# Side-chain replacements in a nanobody designed against SUS1

The target was the transcription and mRNA export factor SUS1 from a yeast of the family Pichiaceae. Its site lay almost entirely on helices and mixed aliphatic and aromatic side chains with polar and charged ones.

Target sequence: MSDLYEKIQGELVSSGKYKEIYNLLETELRNSGWYDNFLNLTIDTVEGTPDSDLQFGKLVNMLQDKGIESVPDEVKVKVLQKIAQFLDDVVE

Starting nanobody sequence: QVQLQESGGGLVQAGGSLRLSCAKSGRIAIPLIMGWFRQAPGKEREFVAAIMRSSGITNYADSVKGRFTILRDKGMNTAYLQMNSLEPEDTAVYYCAALVLDILANSMDLFWGQGTQVTVSS

Here is the predicted structure of the unmutated complex.
Amino acid sequence: MSDLYEKIQGELVSSGKYKEIYNLLETELRNSGWYDNFLNLTIDTVEGTPDSDLQFGKLVNMLQDKGIESVPDEVKVKVLQKIAQFLDDVVE
Amino acid sequence: QVQLQESGGGLVQAGGSLRLSCAKSGRIAIPLIMGWFRQAPGKEREFVAAIMRSSGITNYADSVKGRFTILRDKGMNTAYLQMNSLEPEDTAVYYCAALVLDILANSMDLFWGQGTQVTVSS
């Protein structure tokens, strides 16, 4: 774990910016359709049949197997830009 | 390091209840999905329940539907598993898991707790 990543995490907590970064990420995941795909699959499987847990578990495994690549680049860029903007405000 | 910390396990009589808690601690990273798995002796780890942190949508294994409820707190860091009408077949080590997104580390990984023993006596 790099010292830089730990320092950035600490600054986000101490400054209160963590919540803003979280809200941006959630908003952008929804806007990209990522959450909508997951939500639709989950609703269909949870309310539909006895096999609903298999579909949810399958989705979790797919996300784990793909890792960060499942998150659209546009979402990553927007979140990283916001973090960079914060760091410019804190570090002169 | 992201750490998941389970609590609430123990010994309970059949028909009883337990509430497990899972708290994410350490670094700040976003738990997109939190859930519970269990492993009885000689068996493979099996899915029990999961919740999407943002929407609150839940999913359960058929074997626990109607008896177990996964809940979240309003914060970002804690999920609960309320286990009612416990049966000896529920005896297992229960593991918390979280799919955690860390944009700074460019990672989305599944993290596991160390497990907490639940024993249901007849």

All structures and binding effects described here were computed, not measured. Numbering is sequential along each chain and follows no antibody scheme. Target residues are labelled as such, and all others belong to the binder. Each step was made on, and compared with, the best design so far, called the working design.

1. Introducing Leu110→Gly into CDR3 raised the predicted affinity. Leucine had only grazed target Gln64, and glycine made similarly faint contact with target Phe56 and Val60. Elsewhere, Arg27 and the Met76 backbone gained hydrogen bonds to target Tyr5 and Tyr22, respectively, while some packing was lost. The benefit may therefore have been indirect, through a resettling of the loop. The replacement was kept.

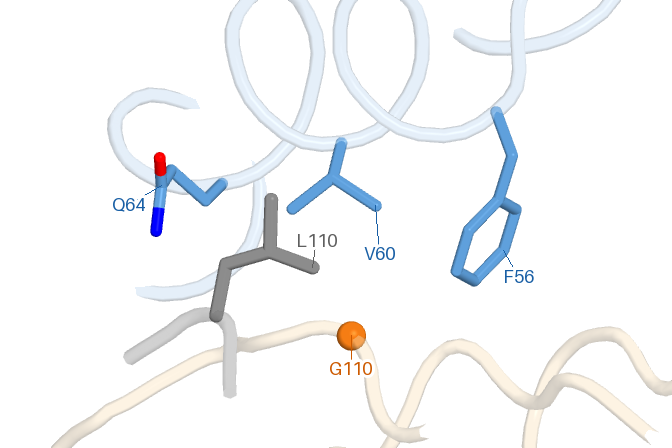
Leu110→Gly, with the old side chain in gray, the new residue in orange, and target Phe56, Val60 and Gln64 in blue. Dashes in these pictures mark polar contacts in a single prediction; the text goes by what most predictions agree on, which may be fewer bonds.

2. Predicted binding after Ile28→Tyr in CDR1 was worse than that of the working design. Isoleucine had rested against target Leu12, Tyr18 and Ile21. Tyrosine kept the backbone hydrogen bond to target Gln9 but lay against target Tyr18 and Tyr22, leaving the aliphatic partners. A new salt bridge from Arg53 to target Glu26 did not compensate, and isoleucine stayed.

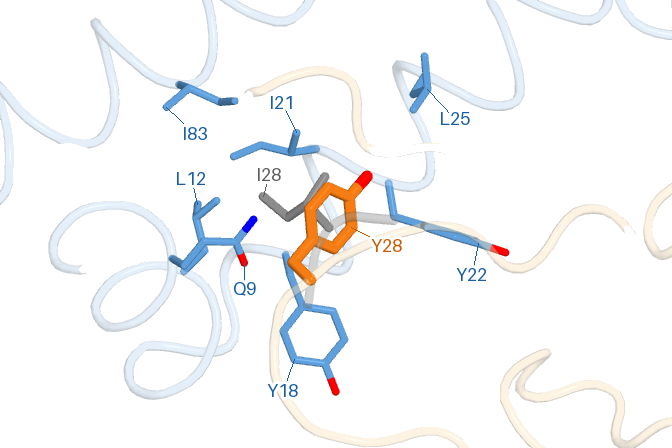
Ile28→Tyr with target Gln9, Leu12, Tyr18, Ile21 and Tyr22.

3. With Ile28→Phe, the binder was predicted to hold the target about as firmly. Phenylalanine preserved the packing against target Leu12, Tyr18 and Ile21, though not the hydrogen bond to target Gln9. This hydrophobic patch apparently tolerated a ring, which pointed to the hydroxyl as tyrosine's liability. The working design was unchanged.

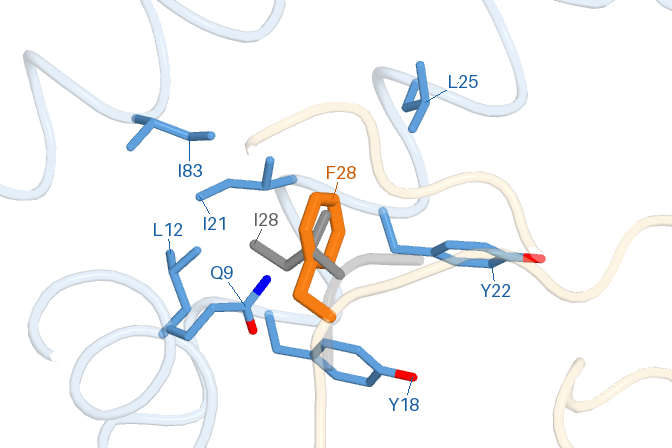
Ile28→Phe with target Gln9, Leu12, Tyr18 and Ile21.

4. Gly26→Phe in CDR1 was combined with Ile103→Glu and Phe111→Val in CDR3. Predicted affinity worsened. Phe26 gained packing against target Val13 and Tyr18, and position 111 remained marginal to target Phe56. Glu103 stayed against target Leu25 and Lys76 but lost target Val71. A carboxylate in this largely nonpolar setting may have been costly, although its effect was not isolated. None was kept.

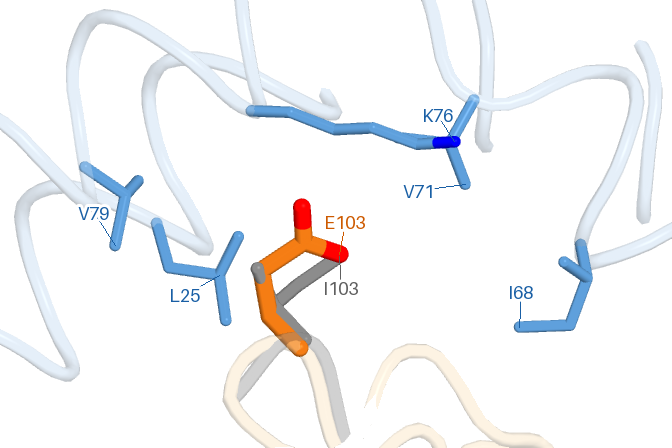
Ile103→Glu with target Leu25, Val71 and Lys76.

5. Introducing Asp102→Thr, Ala105→Ser and Ser107→His into CDR3 sharply lowered the predicted affinity. Asp102 had hydrogen-bonded to target Tyr5, against which both it and Ala105 had packed, while Ser107 had only brushed target Ile68. The variant could not be placed reliably on the target, so disruption around that tyrosine was only a possible cause. The set was discarded.

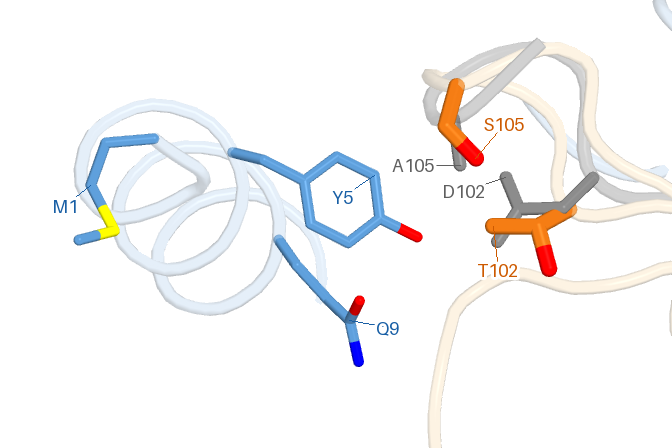
Asp102→Thr and Ala105→Ser with target Met1, Tyr5 and Gln9.

6. Modelled binding after Asn106→Tyr in CDR3 was far worse than that of the working design. Asparagine had touched target Ile68 and hydrogen-bonded to target Lys76, whereas tyrosine merely lay against the lysine. Leu101 also lost target Trp34 and Val71, suggesting that the ring both removed a polar bond and disturbed the loop. Asparagine was retained.

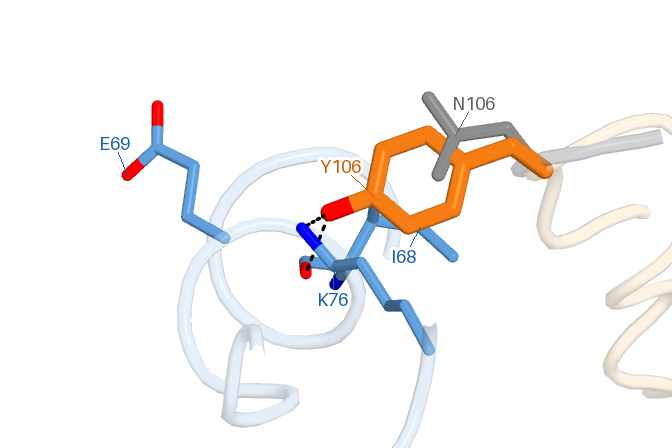
Asn106→Tyr with target Ile68, Glu69 and Lys76.

7. With Leu99→Ser in CDR3, the binder was expected to hold the target far less firmly. Leucine had covered target Val60 and Leu63, and no dependable binding arrangement emerged for serine. A small hydroxyl side chain was probably a poor match for this hydrophobic surface. The replacement was dropped.

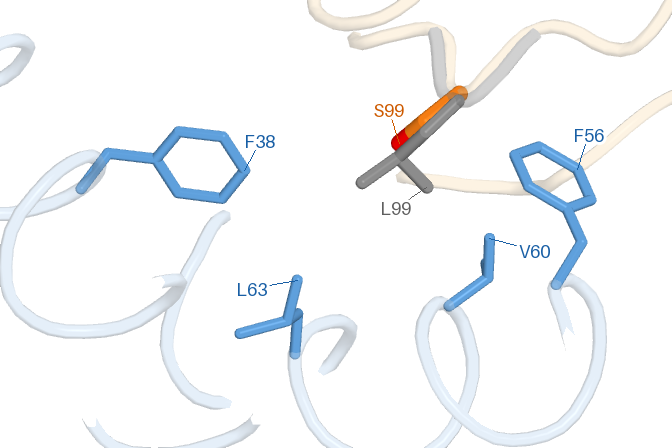
Leu99→Ser with target Phe38, Phe56, Val60 and Leu63.

8. The next replacement was Ile103→Phe. Computed affinity worsened. The ring kept target Leu25 and Lys76 and exchanged target Val71 for target Val79 and Leu80. However, Leu101 lost target Val71, Ala105 lost target Tyr5, and Asn106 lost its hydrogen bond to target Lys76. The longer reach seemed to come at its neighbours' expense, and isoleucine stayed.

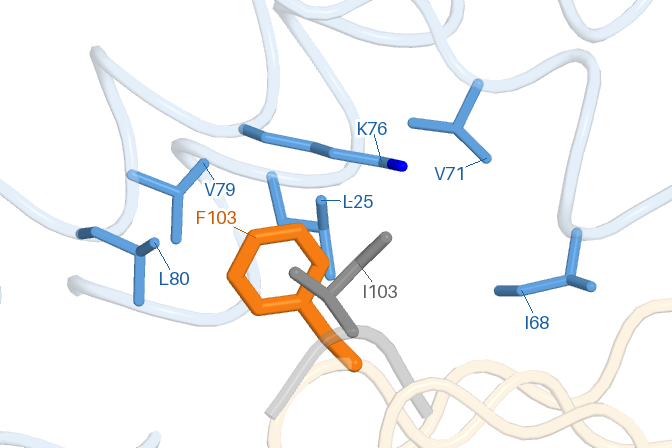
Ile103→Phe with target Leu25, Val71, Lys76, Val79 and Leu80.

9. Introducing Arg27→Asn in CDR1, Ser54→Gln in CDR2 and Leu99→Phe in CDR3 raised the predicted affinity. Asn27 stayed against target Gln9 but gave up arginine's salt bridge to target Glu6 and its contacts with target Tyr5. Gln54 remained on target Tyr35 and added a hydrogen bond to target Glu26. Phe99 kept target Val60 and Leu63 and extended to target Phe38 and Gln64. Wider nonpolar coverage and the longer amide were both plausible contributors, but no replacement could be credited alone. All three were carried forward.

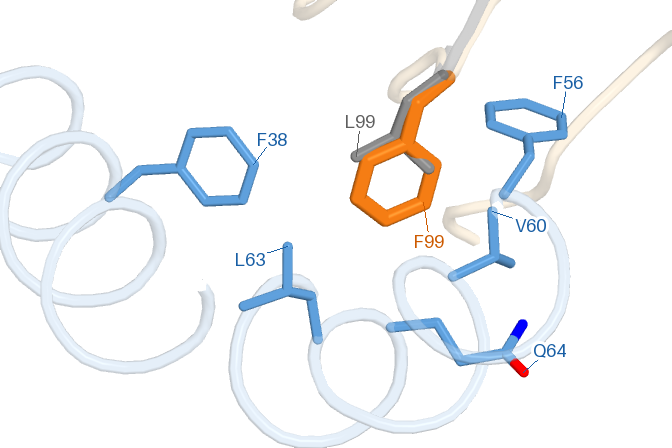
Leu99→Phe with target Phe38, Phe56, Val60, Leu63 and Gln64.

10. Predicted binding after Ile103→Ala was far worse than that of the new working design. Isoleucine had spanned target Leu25 and Val79, and alanine reached only the former. Taken with step 8, this suggested a space best filled by a medium-sized aliphatic side chain. Alanine was not adopted.

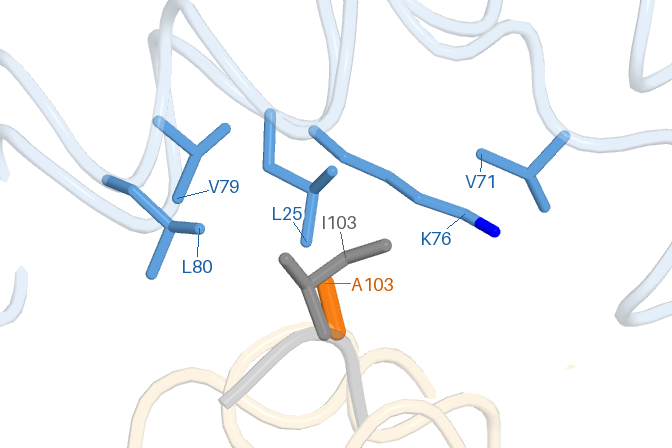
Ile103→Ala with target Leu25, Val71, Lys76 and Val79.

11. With Leu101→Arg, Leu104→Phe and Ser107→Asp in CDR3, the binder was predicted to hold the target much less firmly. Leu101 had nestled among target Leu29, Trp34 and Val71, and Leu104 against target Tyr5, Ile8 and Gln9, while Ser107 had scarcely met target Ile68. The variant's placement was too uncertain to assign contacts. A charge in the hydrophobic cluster at position 101 was a plausible but unseparated cause, and the set was dropped.

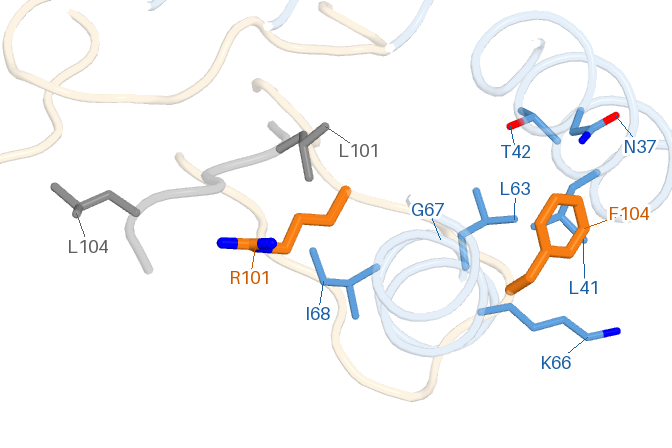
Leu101→Arg and Leu104→Phe, superimposed on the earlier design's pose, with target Asn37, Leu41, Thr42, Leu63, Lys66 and Ile68.

12. Asn106→Tyr was repeated on the updated working design. Predicted affinity again worsened greatly. Tyrosine packed against target Ile68 and Lys76 but lacked asparagine's hydrogen bond to the lysine, and Ile28, Met52 and Leu101 each lost some packing. In neither background did ring contact appear to make up for the small amide, which was retained.

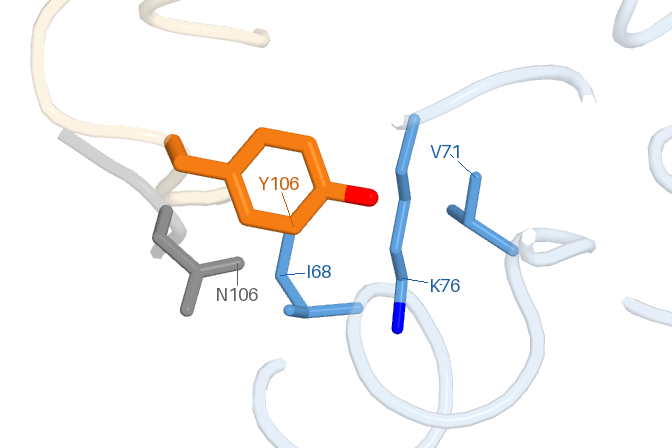
Asn106→Tyr with target Ile68, Val71 and Lys76.

13. Introducing Leu101→Val lowered the computed affinity. Where leucine had engaged target Leu29, Trp34 and Val71, valine only skimmed target Leu29 and Ile68. Hydrophobicity alone thus seemed insufficient without the length to reach this cluster. Leucine stayed.

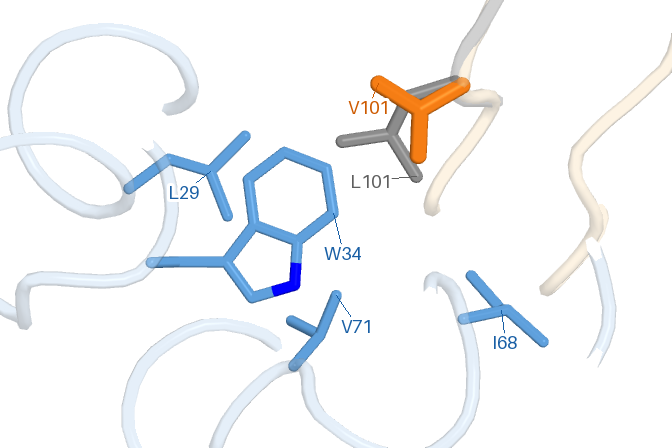
Leu101→Val with target Leu29, Trp34, Ile68 and Val71.

14. Predicted binding after Ile30→Thr in CDR1, with Ala97→Pro and Ile103→Thr in CDR3, was far worse than that of the working design. Ile30 had contacted target Tyr22, Leu25 and Glu26, Ala97 target Phe56, and Ile103 target Leu25 and Val79. No trustworthy model of the complex resulted. The threonines may have weakened nonpolar packing, or proline may have distorted the base of CDR3. None was kept.

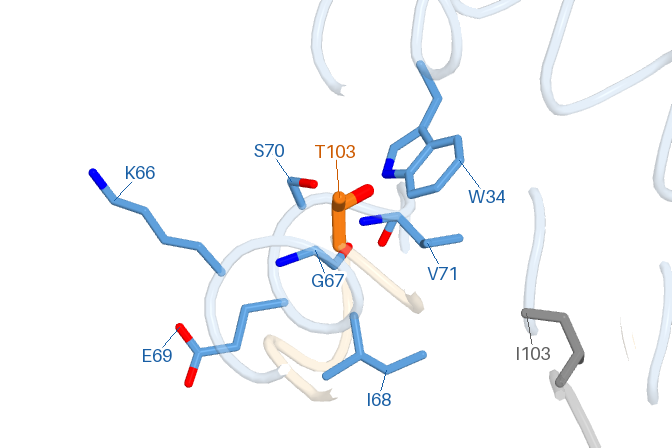
Ile103→Thr, superimposed on the earlier design's pose, with target Trp34 and target Lys66 through Val71.

15. With Ala98→Phe in CDR3, the binder was predicted to hold the target more firmly. Both residues made only glancing contact with target Phe56, so local contacts did not explain the gain. Elsewhere, Ile28 regained target Leu12 and its backbone hydrogen bond to target Gln9, and Arg53 hydrogen-bonded to target Tyr35, while Ile30, Leu101 and Leu104 lost some packing. The ring may have acted by adjusting the loops. It joined the working design.

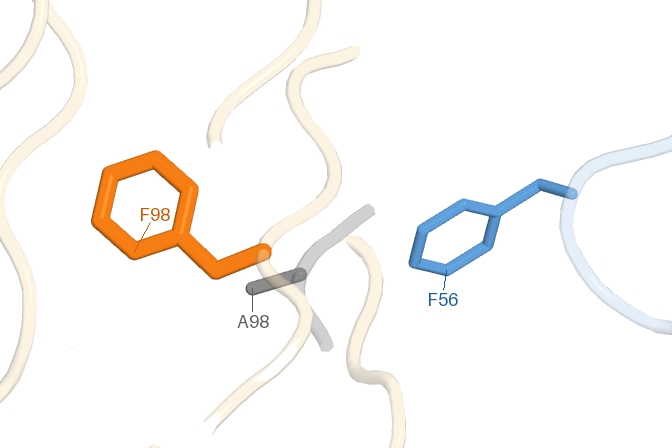
Ala98→Phe with target Phe56.

16. Phe99→Leu, Ala105→Gly and Ser107→Thr were made together in CDR3. Predicted affinity fell steeply. Leu99 kept target Phe56 and Val60 but lost target Phe38, Leu63 and Gln64, while positions 105 and 107 remained peripheral. The binder shifted, bringing Ile103 against target Tyr18, Ile21 and Tyr22 and breaking CDR1 contacts with target Gln9 and Leu12. Loss of the ring or added flexibility from glycine could have contributed. The set was discarded.

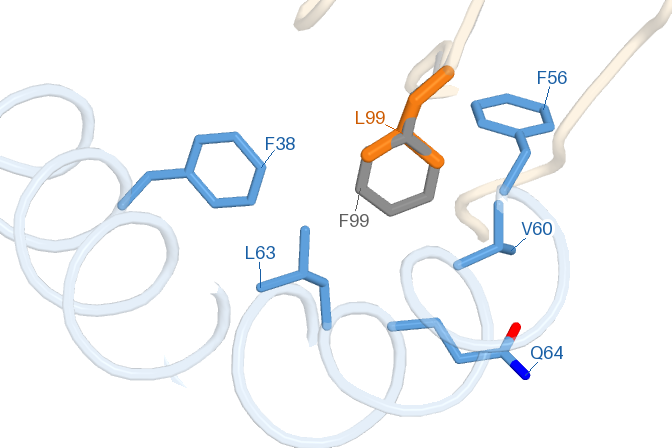
Phe99→Leu with target Phe38, Phe56, Val60, Leu63 and Gln64.

17. Introducing Gln54→Phe into CDR2 lowered the predicted affinity. Glutamine by then only packed against target Tyr35. Phenylalanine kept that contact and added target Glu26, and Ile30 regained target Leu25, but Met76 lost its backbone hydrogen bond to target Tyr22. That loss, or a nonpolar ring beside a carboxylate, may have outweighed the added packing. Glutamine was retained.

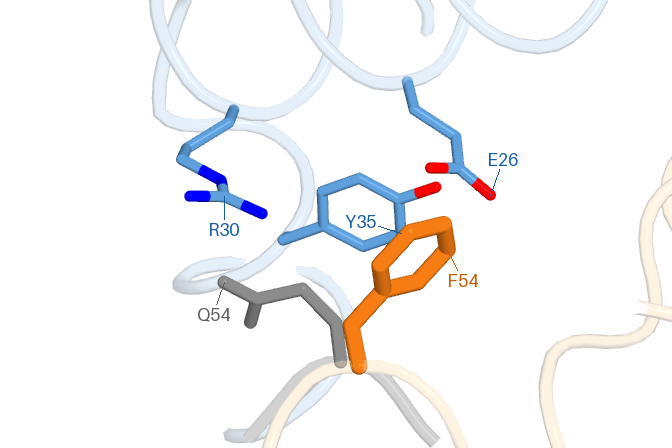
Gln54→Phe with target Glu26, Arg30 and Tyr35.

The best design overall was that of step 15, carrying Arg27→Asn, Ser54→Gln, Ala98→Phe, Leu99→Phe and Leu110→Gly. Its predicted binding was far better than that of the starting nanobody, and its interface was modelled with confidence.

Final sequence: QVQLQESGGGLVQAGGSLRLSCAKSGNIAIPLIMGWFRQAPGKEREFVAAIMRQSGITNYADSVKGRFTILRDKGMNTAYLQMNSLEPEDTAVYYCAFFVLDILANSMDGFWGQGTQVTVSS

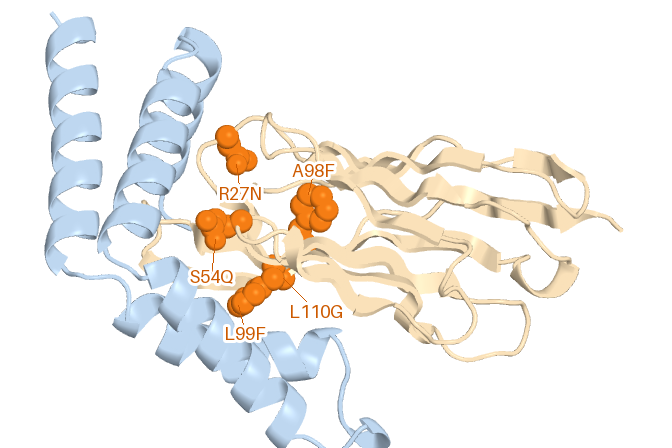
The final complex, with the target in pale blue, the binder in pale orange, and side chains that differ from the start as orange spheres.

Overall, the predictions favored a CDR3 with closely fitted hydrophobic side chains. The best design placed phenylalanine at 99 over target Phe38, Phe56, Val60 and Leu63, although its benefit was never isolated. Leucine was preferred at 101, and isoleucine at 103 against target Leu25 and Val79. In CDR1, position 28 accepted isoleucine or phenylalanine against target Leu12, Tyr18 and Ile21. Polar partners were favored beside this packing: asparagine at 106 for target Lys76, glutamine at 54 near target Glu26 and Tyr35, and, less certainly, aspartate at 102 for target Tyr5. Phe98 and Gly110 helped despite little direct contact.

The predictions disfavored smaller side chains at 99, 101 and 103, tyrosine at 28 or 106, and phenylalanine at 54 or 103, even where a ring added contacts. Charge at 101 or 103 and proline at 97 also appeared best avoided, though these were tested only alongside other replacements.